Mutating a nanobody against a STAS domain-containing protein

The target, a STAS domain-containing protein from Hyphomicrobiales: MPPRKPSTRGTASYDLPAVLDIKAASLLHHELSGLRGKPVSFDASQVQRLGGQCLQVLLAAVAAWKADGKAITVGTSSKGFEEGLALLGFTVETLLAQEA

The starting nanobody: QVQLVESGGGLVQAGGSLRLSCAASGFTFSNYRLAWFRRAPGKEREFVAAIIGSDDDTYYTDSVKGRFTISRDHAKNTVSLQMNSLRPEDTAVYYCARLRTTLLRFSVEMVSYWGQGTRVTVSA

Predicted structure:
Amino acid sequence: MPPRKPSTRGTASYDLPAVLDIKAASLLHHELSGLRGKPVSFDASQVQRLGGQCLQVLLAAVAAWKADGKAITVGTSSKGFEEGLALLGFTVETLLAQEA
Amino acid sequence: QVQLVESGGGLVQAGGSLRLSCAASGFTFSNYRLAWFRRAPGKEREFVAAIIGSDDDTYYTDSVKGRFTISRDHAKNTVSLQMNSLRPEDTAVYYCARLRTTLLRFSVEMVSYWGQGTRVTVSA
Repeated sequence: MPPRKPSTRGTASYDLPAVLDIKAASLLHHELSGLRGKPVSFDASQVQRLGGQCLQVLLAAVAAWKADGKAITVGTSSKGFEEGLALLGFTVETLLAQEA
Repeated sequence: QVQLVESGGGLVQAGGSLRLSCAASGFTFSNYRLAWFRRAPGKEREFVAAIIGSDDDTYYTDSVKGRFTISRDHAKNTVSLQMNSLRPEDTAVYYCARLRTTLLRFSVEMVSYWGQGTRVTVSA
């Protein structure tokens, strides 16, 4: 059965804030929980700083979306997002490779 | 840098029309989430209209349904608000806004970036 072109009505998206610190982690977790059940795309283009708590939320989200069989992607990344990941031992590729 | 720049505001007689435009830059538009909000004198900002996703799904507050039309020019990365049958109660500063997510909750708290606003005055 050939794949249909995905409808954007069924695709969720989320703008990651400039500062992904401990204060942002609870809101991020809560709002991502509301998006569960659909494919999701993150816009990481404005991220300036990434902390360990928000990384843990993102890792858990990747695992959860994969357990649901739903796509999870990062669109545009900023230098701050990529450098924040690297300092914590990740790339965008290894972040998105997490398994449930 | 995210920038949202509104234009097209002005003075118009009741029953007239205006077209507002919002030029957007500084972010990827693959998942489009732009809205218009307005602030009337002495009131809080309120949702007016939104256009969301690559299918350009549109949403309106009840008081503007049938009179206002939100639309998007994908090539120019602009969003327009066509405002017809204007009433004095439509007088407000109109703000272009980007919503931070596709959750269909159109409150001020859901806005990640604001424009500077464009004034619309509707005379009786």

Residues are numbered sequentially along each chain, not by an antibody scheme. The site centred on a target strand, Ala12 to Asp15, flanked by an N-terminal loop and a helix bearing Glu31, Gly34 and Leu35. The binder's CDR3 paired with the strand backbone and leaned on the helix, while its Arg33, Arg98 and Ser112 converged on target Asp15. Every structure and outcome here was computed, with nothing measured in a laboratory.

1. Binder Ile52, a CDR2 residue without steady target contact, was changed to Ser. After this mutation, predicted binding was far looser than at the start, and no reliable pose emerged. The contacts did not explain the loss, and the starting sequence remained the working design.

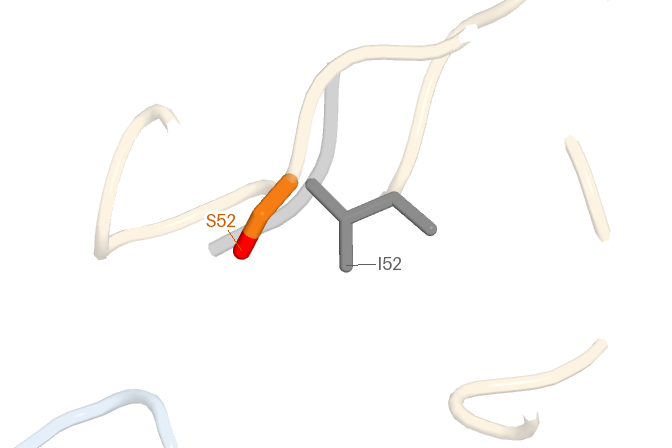
Ile52 to Ser laid onto the earlier pose, with the old side chain gray and the new orange; target residues, blue in other close-ups, are too distant to appear. Dashes in these pictures mark polar contacts in a single prediction; the discussion ignores those that don't recur across predictions.

2. The next variant combined Ser54 to Asp in CDR2 with Leu104 to Pro and Met110 to Phe in CDR3. Ser54 had hydrogen-bonded to target Thr8, Leu104 had no lasting partner, and Met110 had grazed target Glu31. Checked in silico, the combination looked like a large upgrade and became the working design. The pose shifted: Phe110 rested against target Glu31, Asp54 brushed target Gly10, and Pro104 stayed free. Binder Arg100 lost its salt bridge to target Glu31 but engaged target Asp15 more closely. No single mutation could be credited.

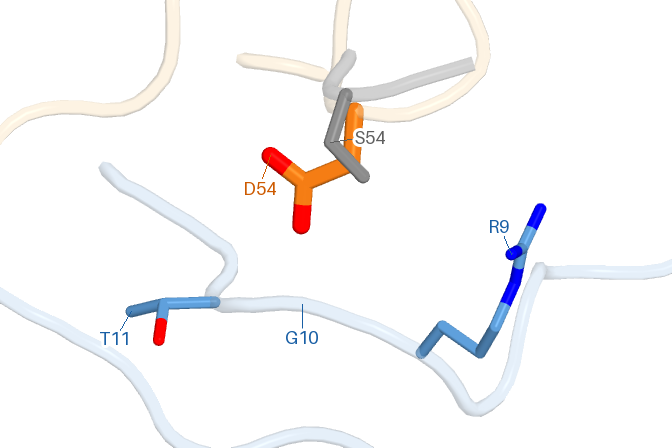
Ser54 to Asp near target Arg9, Gly10 and Thr11, with the old binder laid onto the new pose.

3. Binder Asp54, just touching target Gly10, was changed to Tyr. Predicted binding went down sharply, and Asp was kept. The ring lay against target Arg9, but this basic loop probably suited a small acidic neighbour better.

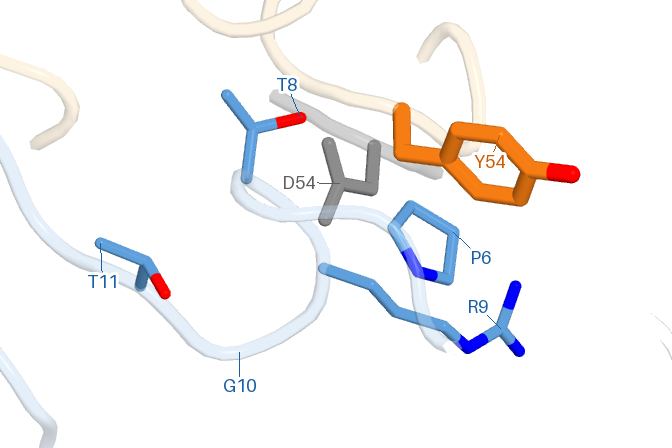
Asp54 to Tyr beside target Thr8, Arg9 and Gly10.

4. Binder Phe110, which lay against target Glu31, was changed to Leu. The mutation undermined the modelled interaction and was dropped. Leu reached both Leu27 and Glu31 on the target, so lost partners did not explain the result; a flat ring may have fitted the helix surface better.

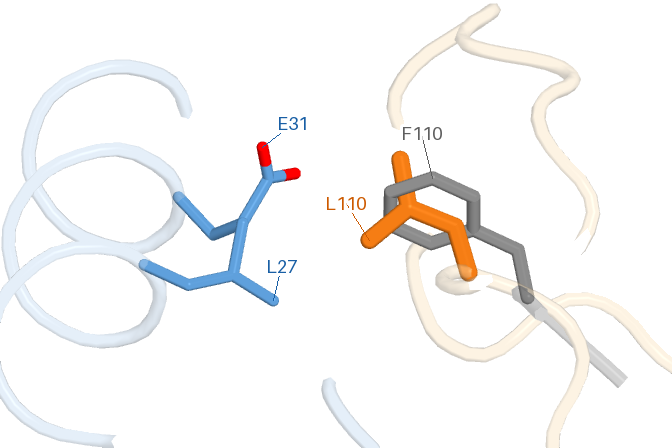
Phe110 to Leu beside target Leu27 and Glu31.

5. Arg33 to Phe in CDR1 accompanied Arg105 to Lys and Ser112 to Leu in CDR3. Arg33 had bonded to target Ser13 and Asp15, Arg105 to target Glu31, and Ser112 to target Asp15 and Gln46. The prediction was a large regression from the working design, with no dependable pose. Replacing two polar partners of target Asp15 with hydrophobic groups was a plausible cause.

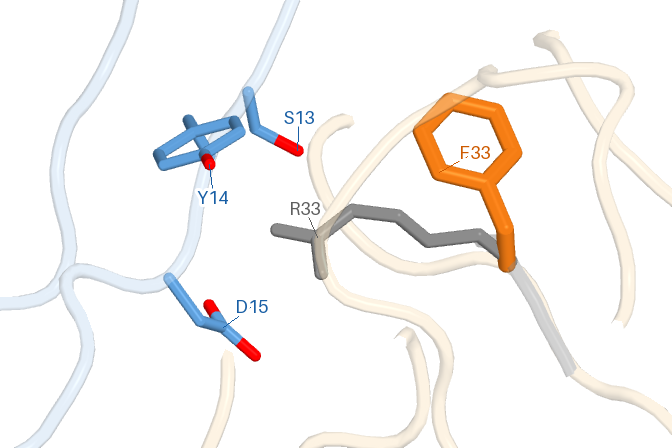
Arg33 to Phe laid onto the earlier pose, near target Ser13, Tyr14 and Asp15.

6. Leu103 to Ile, Arg105 to Tyr and Tyr113 to Phe were combined in CDR3. Leu103 had covered target Gly34 and Leu35, Arg105 had paired with target Glu31, and Tyr113 had hydrogen-bonded to target Ser45 while touching Gln46. After these mutations, the nanobody was expected to bind far more loosely. In a shifted pose, Ile103 kept the same partners, but the Arg105 salt bridge and Tyr113 hydrogen bond were gone, and binder Phe110 left target Glu31. These losses probably contributed.

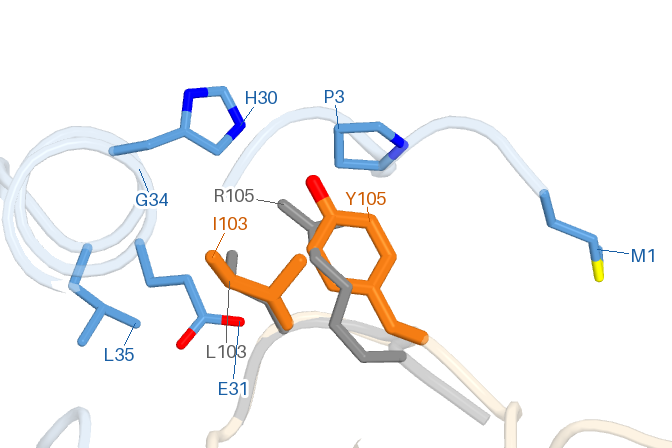
Leu103 to Ile and Arg105 to Tyr near target His30, Glu31, Gly34 and Leu35.

7. Thr102 in CDR3 was changed to Tyr. It had lain along target Ala12 and Ser13, hydrogen-bonding to the latter's backbone. In silico this looked like an upgrade, and it became the working design. Tyr102 hydrogen-bonded to target Lys5 and nestled among target Lys5, Pro6, Thr8, Ala12 and Leu35. Binder Asn31 gained contacts with target Thr8 and Ser13, and binder Ile52 met target Pro6. The larger ring apparently tied the N-terminal loop to the strand and helix.

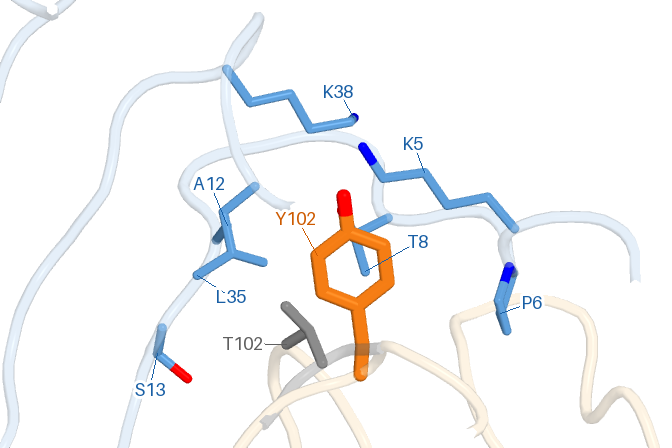
Thr102 to Tyr among target Lys5, Pro6, Thr8, Ala12 and Leu35.

8. This variant carried Asp54 to Ala, Tyr102 to Thr and Arg105 to Tyr. In the working design, Asp54 now lay along target Ser7 to Arg9, forming a salt bridge with Arg9. Tyr102 spanned loop and helix, and Arg105 bonded to target His30 and Glu31. Computed binding fell steeply, leaving the pose uncertain. The variant undid the previous gain and removed two charges, any of which could have mattered.

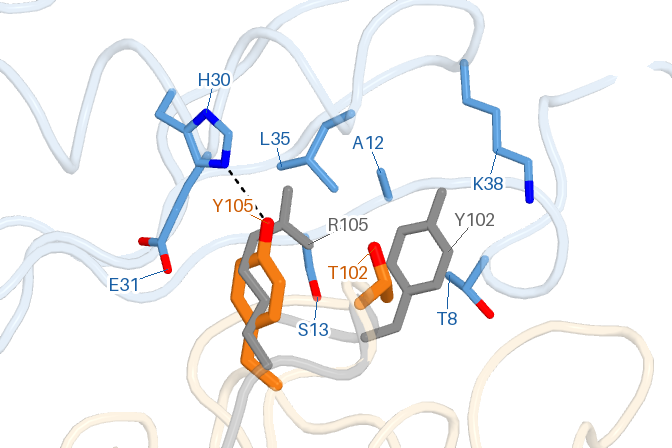
Tyr102 to Thr and Arg105 to Tyr near target Thr8, Ala12, His30 and Glu31.

9. Ile52 to Ser was tried again, with the binder's isoleucine now resting on target Pro6. The mutation severely undermined the predicted interaction. Ser52 found no steady partner, and CDR1 rearranged, with Asn31 leaving target Thr8 and Thr11. Because Ser had also fared badly before the proline contact existed, Ile52 probably supported the binder's own loops as well.

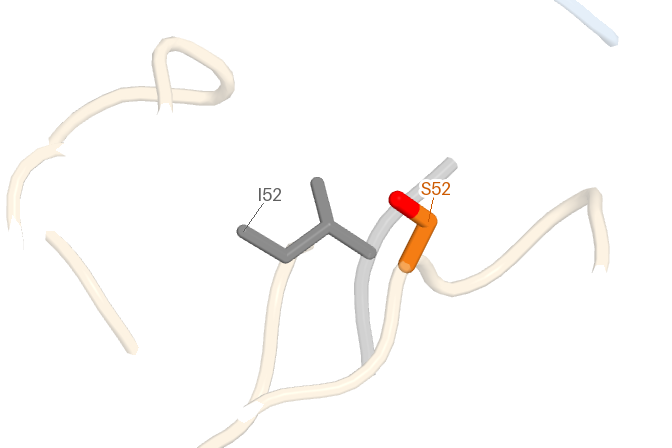
Ile52 to Ser, with the old binder laid onto the new pose and no target residue near enough to draw.

10. Binder Arg33, hydrogen-bonded to target Ser13 and salt-bridged to target Asp15, was changed to Leu. The computed result fell far short of the working design. Leu33 made no lasting contact, and although binder Tyr32 moved in on the strand, binder Asp54 lost hydrogen bonds to the target loop. The position appeared to need arginine's reach and positive charge.

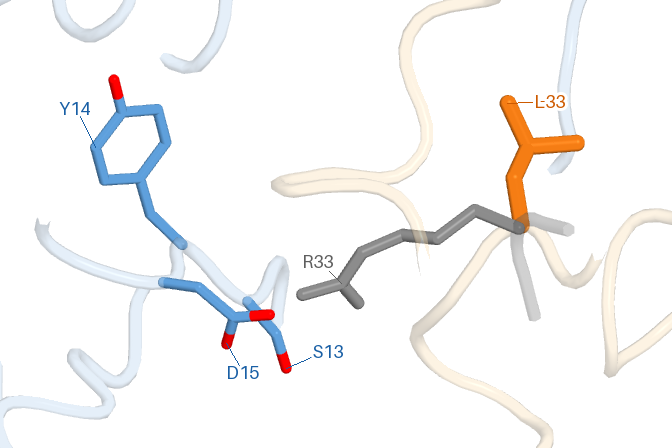
Arg33 to Leu opposite target Ser13, Tyr14 and Asp15.

11. Asp57 to Tyr in CDR2 came with Leu103 to Met and Arg105 to His. Asp57 had paired with target Arg4, Leu103 had touched target Lys5, Gly34 and Leu35, and Arg105 had held target His30 and Glu31. After these mutations, predicted binding was much weaker, and the binder could not be placed reliably. Disrupting salt bridges to both loop and helix was a likely reason.

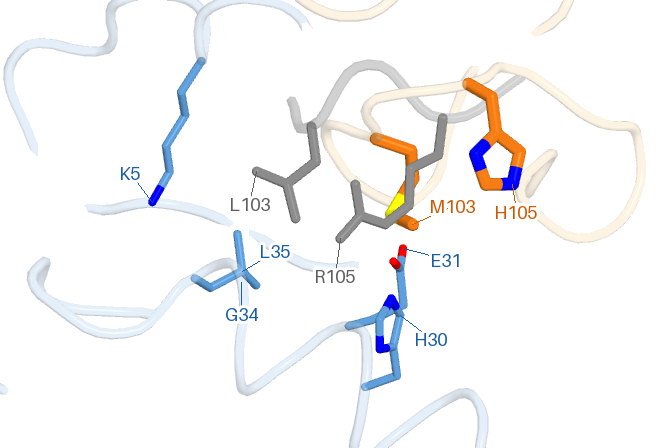
Leu103 to Met and Arg105 to His laid onto the earlier pose, near target Lys5, His30, Glu31 and Leu35.

12. Gly53 to Lys in CDR2 was joined by Arg98 to Phe and Arg100 to Leu in CDR3. Gly53 had skimmed target Pro6 and Ser7, and Arg98 had salt-bridged to target Asp15. Arg100 had bonded to that aspartate's backbone while lying against target Tyr14 and Pro17. Checked computationally, the variant looked like a major downgrade, without a trustworthy pose. It removed positive charge near the aspartate and added some beside the basic loop, both plausibly unfavorable.

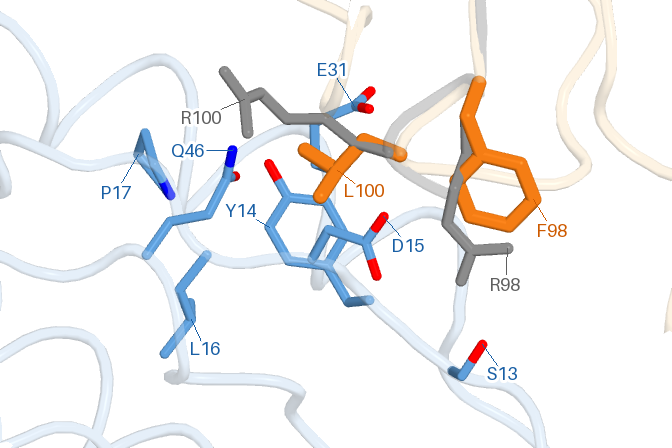
Arg100 to Leu and Arg98 to Phe laid onto the earlier pose, near target Tyr14, Asp15 and Pro17.

13. Binder Asp54, which ran along target Ser7 to Arg9, was returned to Ser. Expected binding went down markedly, and no convincing pose was found. This lone reversion showed that Asp mattered in the working design, probably because serine could hydrogen-bond but could not match the charge of target Arg9.

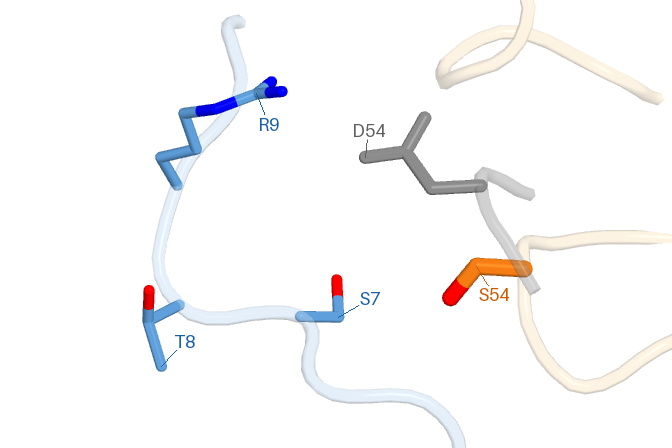
Asp54 to Ser beside target Ser7, Thr8 and Arg9.

14. Arg33 to Asn was combined with Thr101 to Ser and Phe110 to Tyr in CDR3. Arg33 had held target Ser13 and Asp15, Thr101 had met target Ser13, Tyr14 and Leu35, and Phe110 had covered target Leu27 and Glu31. Together the mutations greatly weakened the modelled interaction. The pose moved and Asn33 disengaged. Ser101 kept target Tyr14 and bonded to Glu31, while Tyr110 retained only target Leu27. Losing Arg33 may have sufficed, judging from variant 10.

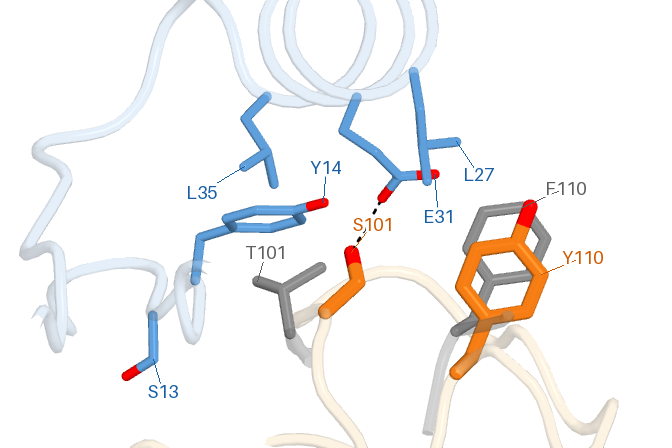
Thr101 to Ser and Phe110 to Tyr near target Tyr14, Leu27, Glu31 and Leu35.

15. Binder Ser112 was changed to Ala. Its hydroxyl had bonded to target Asp15, and its backbone to target Gln46. The prediction was a large step back from the working design. Ala kept the backbone bond and still touched the aspartate but could not hydrogen-bond to it, and binder Asn31 lost contacts too. The hydroxyl seemingly helped seat the binder on the strand.

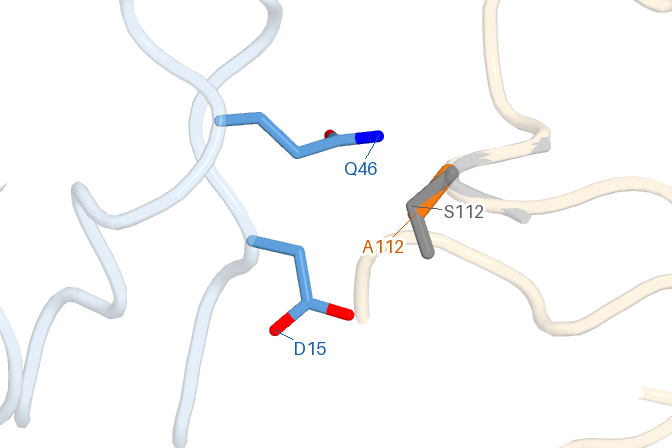
Ser112 to Ala beside target Asp15 and Gln46.

16. Arg33 to Glu, Thr101 to Arg and Arg105 to His were made together. The arginines had paired with target Asp15 and Glu31 respectively, and Thr101 had sat against target Tyr14 and Leu35. After these mutations, the nanobody was predicted to bind far more loosely, with no settled pose. Repulsion between Glu33 and target Asp15 was one possible cause, and crowding by Arg101 another.

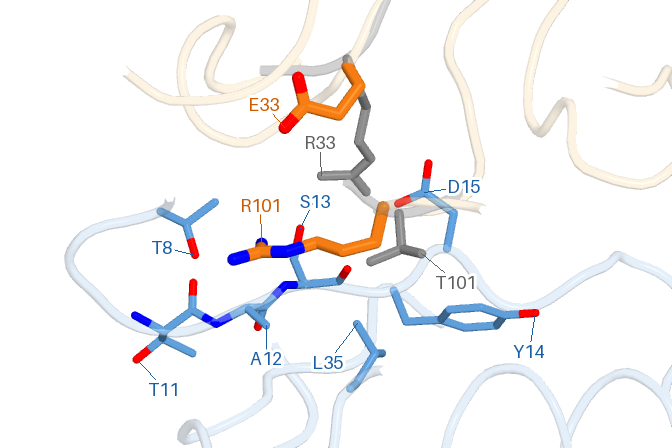
Thr101 to Arg and Arg33 to Glu laid onto the earlier pose, near target Ser13, Tyr14, Asp15 and Leu35.

17. Asp54 to Tyr, Tyr102 to His and Ser112 to Tyr replaced binder partners of target Arg9, Lys5 and Asp15, respectively. In silico the variant looked like a severe downgrade, and its placement was uncertain. Tyr54 had already fared badly alone, and a bulky ring at binder position 112 may have added to the damage.

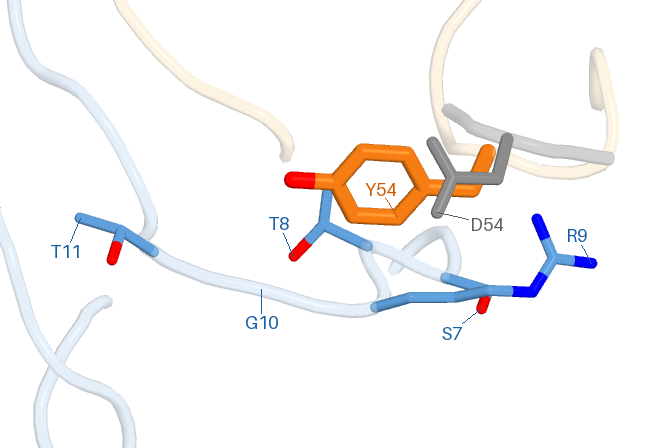
Asp54 to Tyr laid onto the earlier pose, beside target Ser7 through Thr11.

18. Asp54 to Ser, Arg105 to Pro and Ser112 to Asn altered binder residues that had bonded to target Arg9, Glu31 and Asp15, respectively. Predicted binding dropped far below that of the working design, and no credible pose remained. Ser54 alone had been costly, and Pro105 presumably forfeited another salt bridge while constraining CDR3.

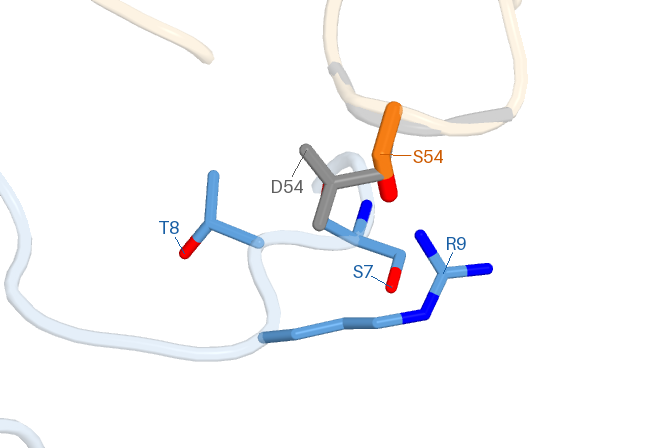
Asp54 to Ser laid onto the earlier pose, beside target Ser7, Thr8 and Arg9.

The best design was variant 7, carrying Ser54 to Asp, Thr102 to Tyr, Leu104 to Pro and Met110 to Phe. Its interface was modelled with confidence, and its predicted binding far exceeded that of the start.

Its sequence: QVQLVESGGGLVQAGGSLRLSCAASGFTFSNYRLAWFRRAPGKEREFVAAIIGDDDDTYYTDSVKGRFTISRDHAKNTVSLQMNSLRPEDTAVYYCARLRTYLPRFSVEFVSYWGQGTRVTVSA

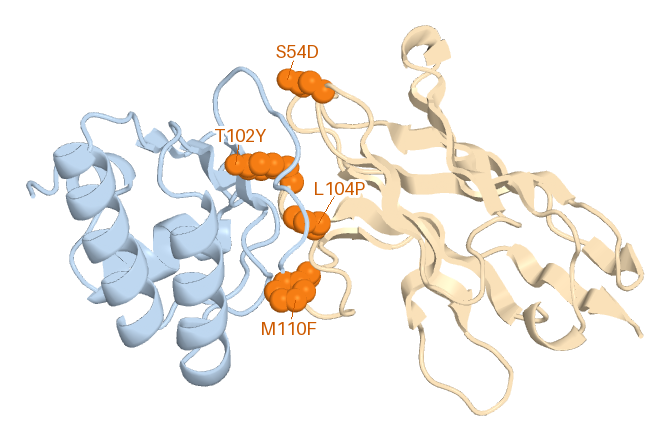
The final complex, with the target pale blue, the binder pale orange and side chains that differ from the start as orange spheres.

The predictions favored a binder that held the target's strand, loop and helix together. At the strand, they favored positive charge and a small hydroxyl around target Asp15, supplied by binder Arg33, Arg98 and Ser112, with backbone pairing from Arg100. At the basic, proline-rich loop, they favored an acid at binder position 54, tyrosine at 102 and hydrophobic isoleucine at 52. At the helix, binder Phe110 was preferred to Leu, and Arg105 complemented target Glu31.

Support for binder Asp57, Arg98, Arg100, Pro104 and Arg105 was less direct, since they changed only in combinations. The predictions argued most clearly against stripping polar partners from target Asp15, neutralizing the acid facing target Arg9, or shrinking the binder's side chains at 52, 102 and 110.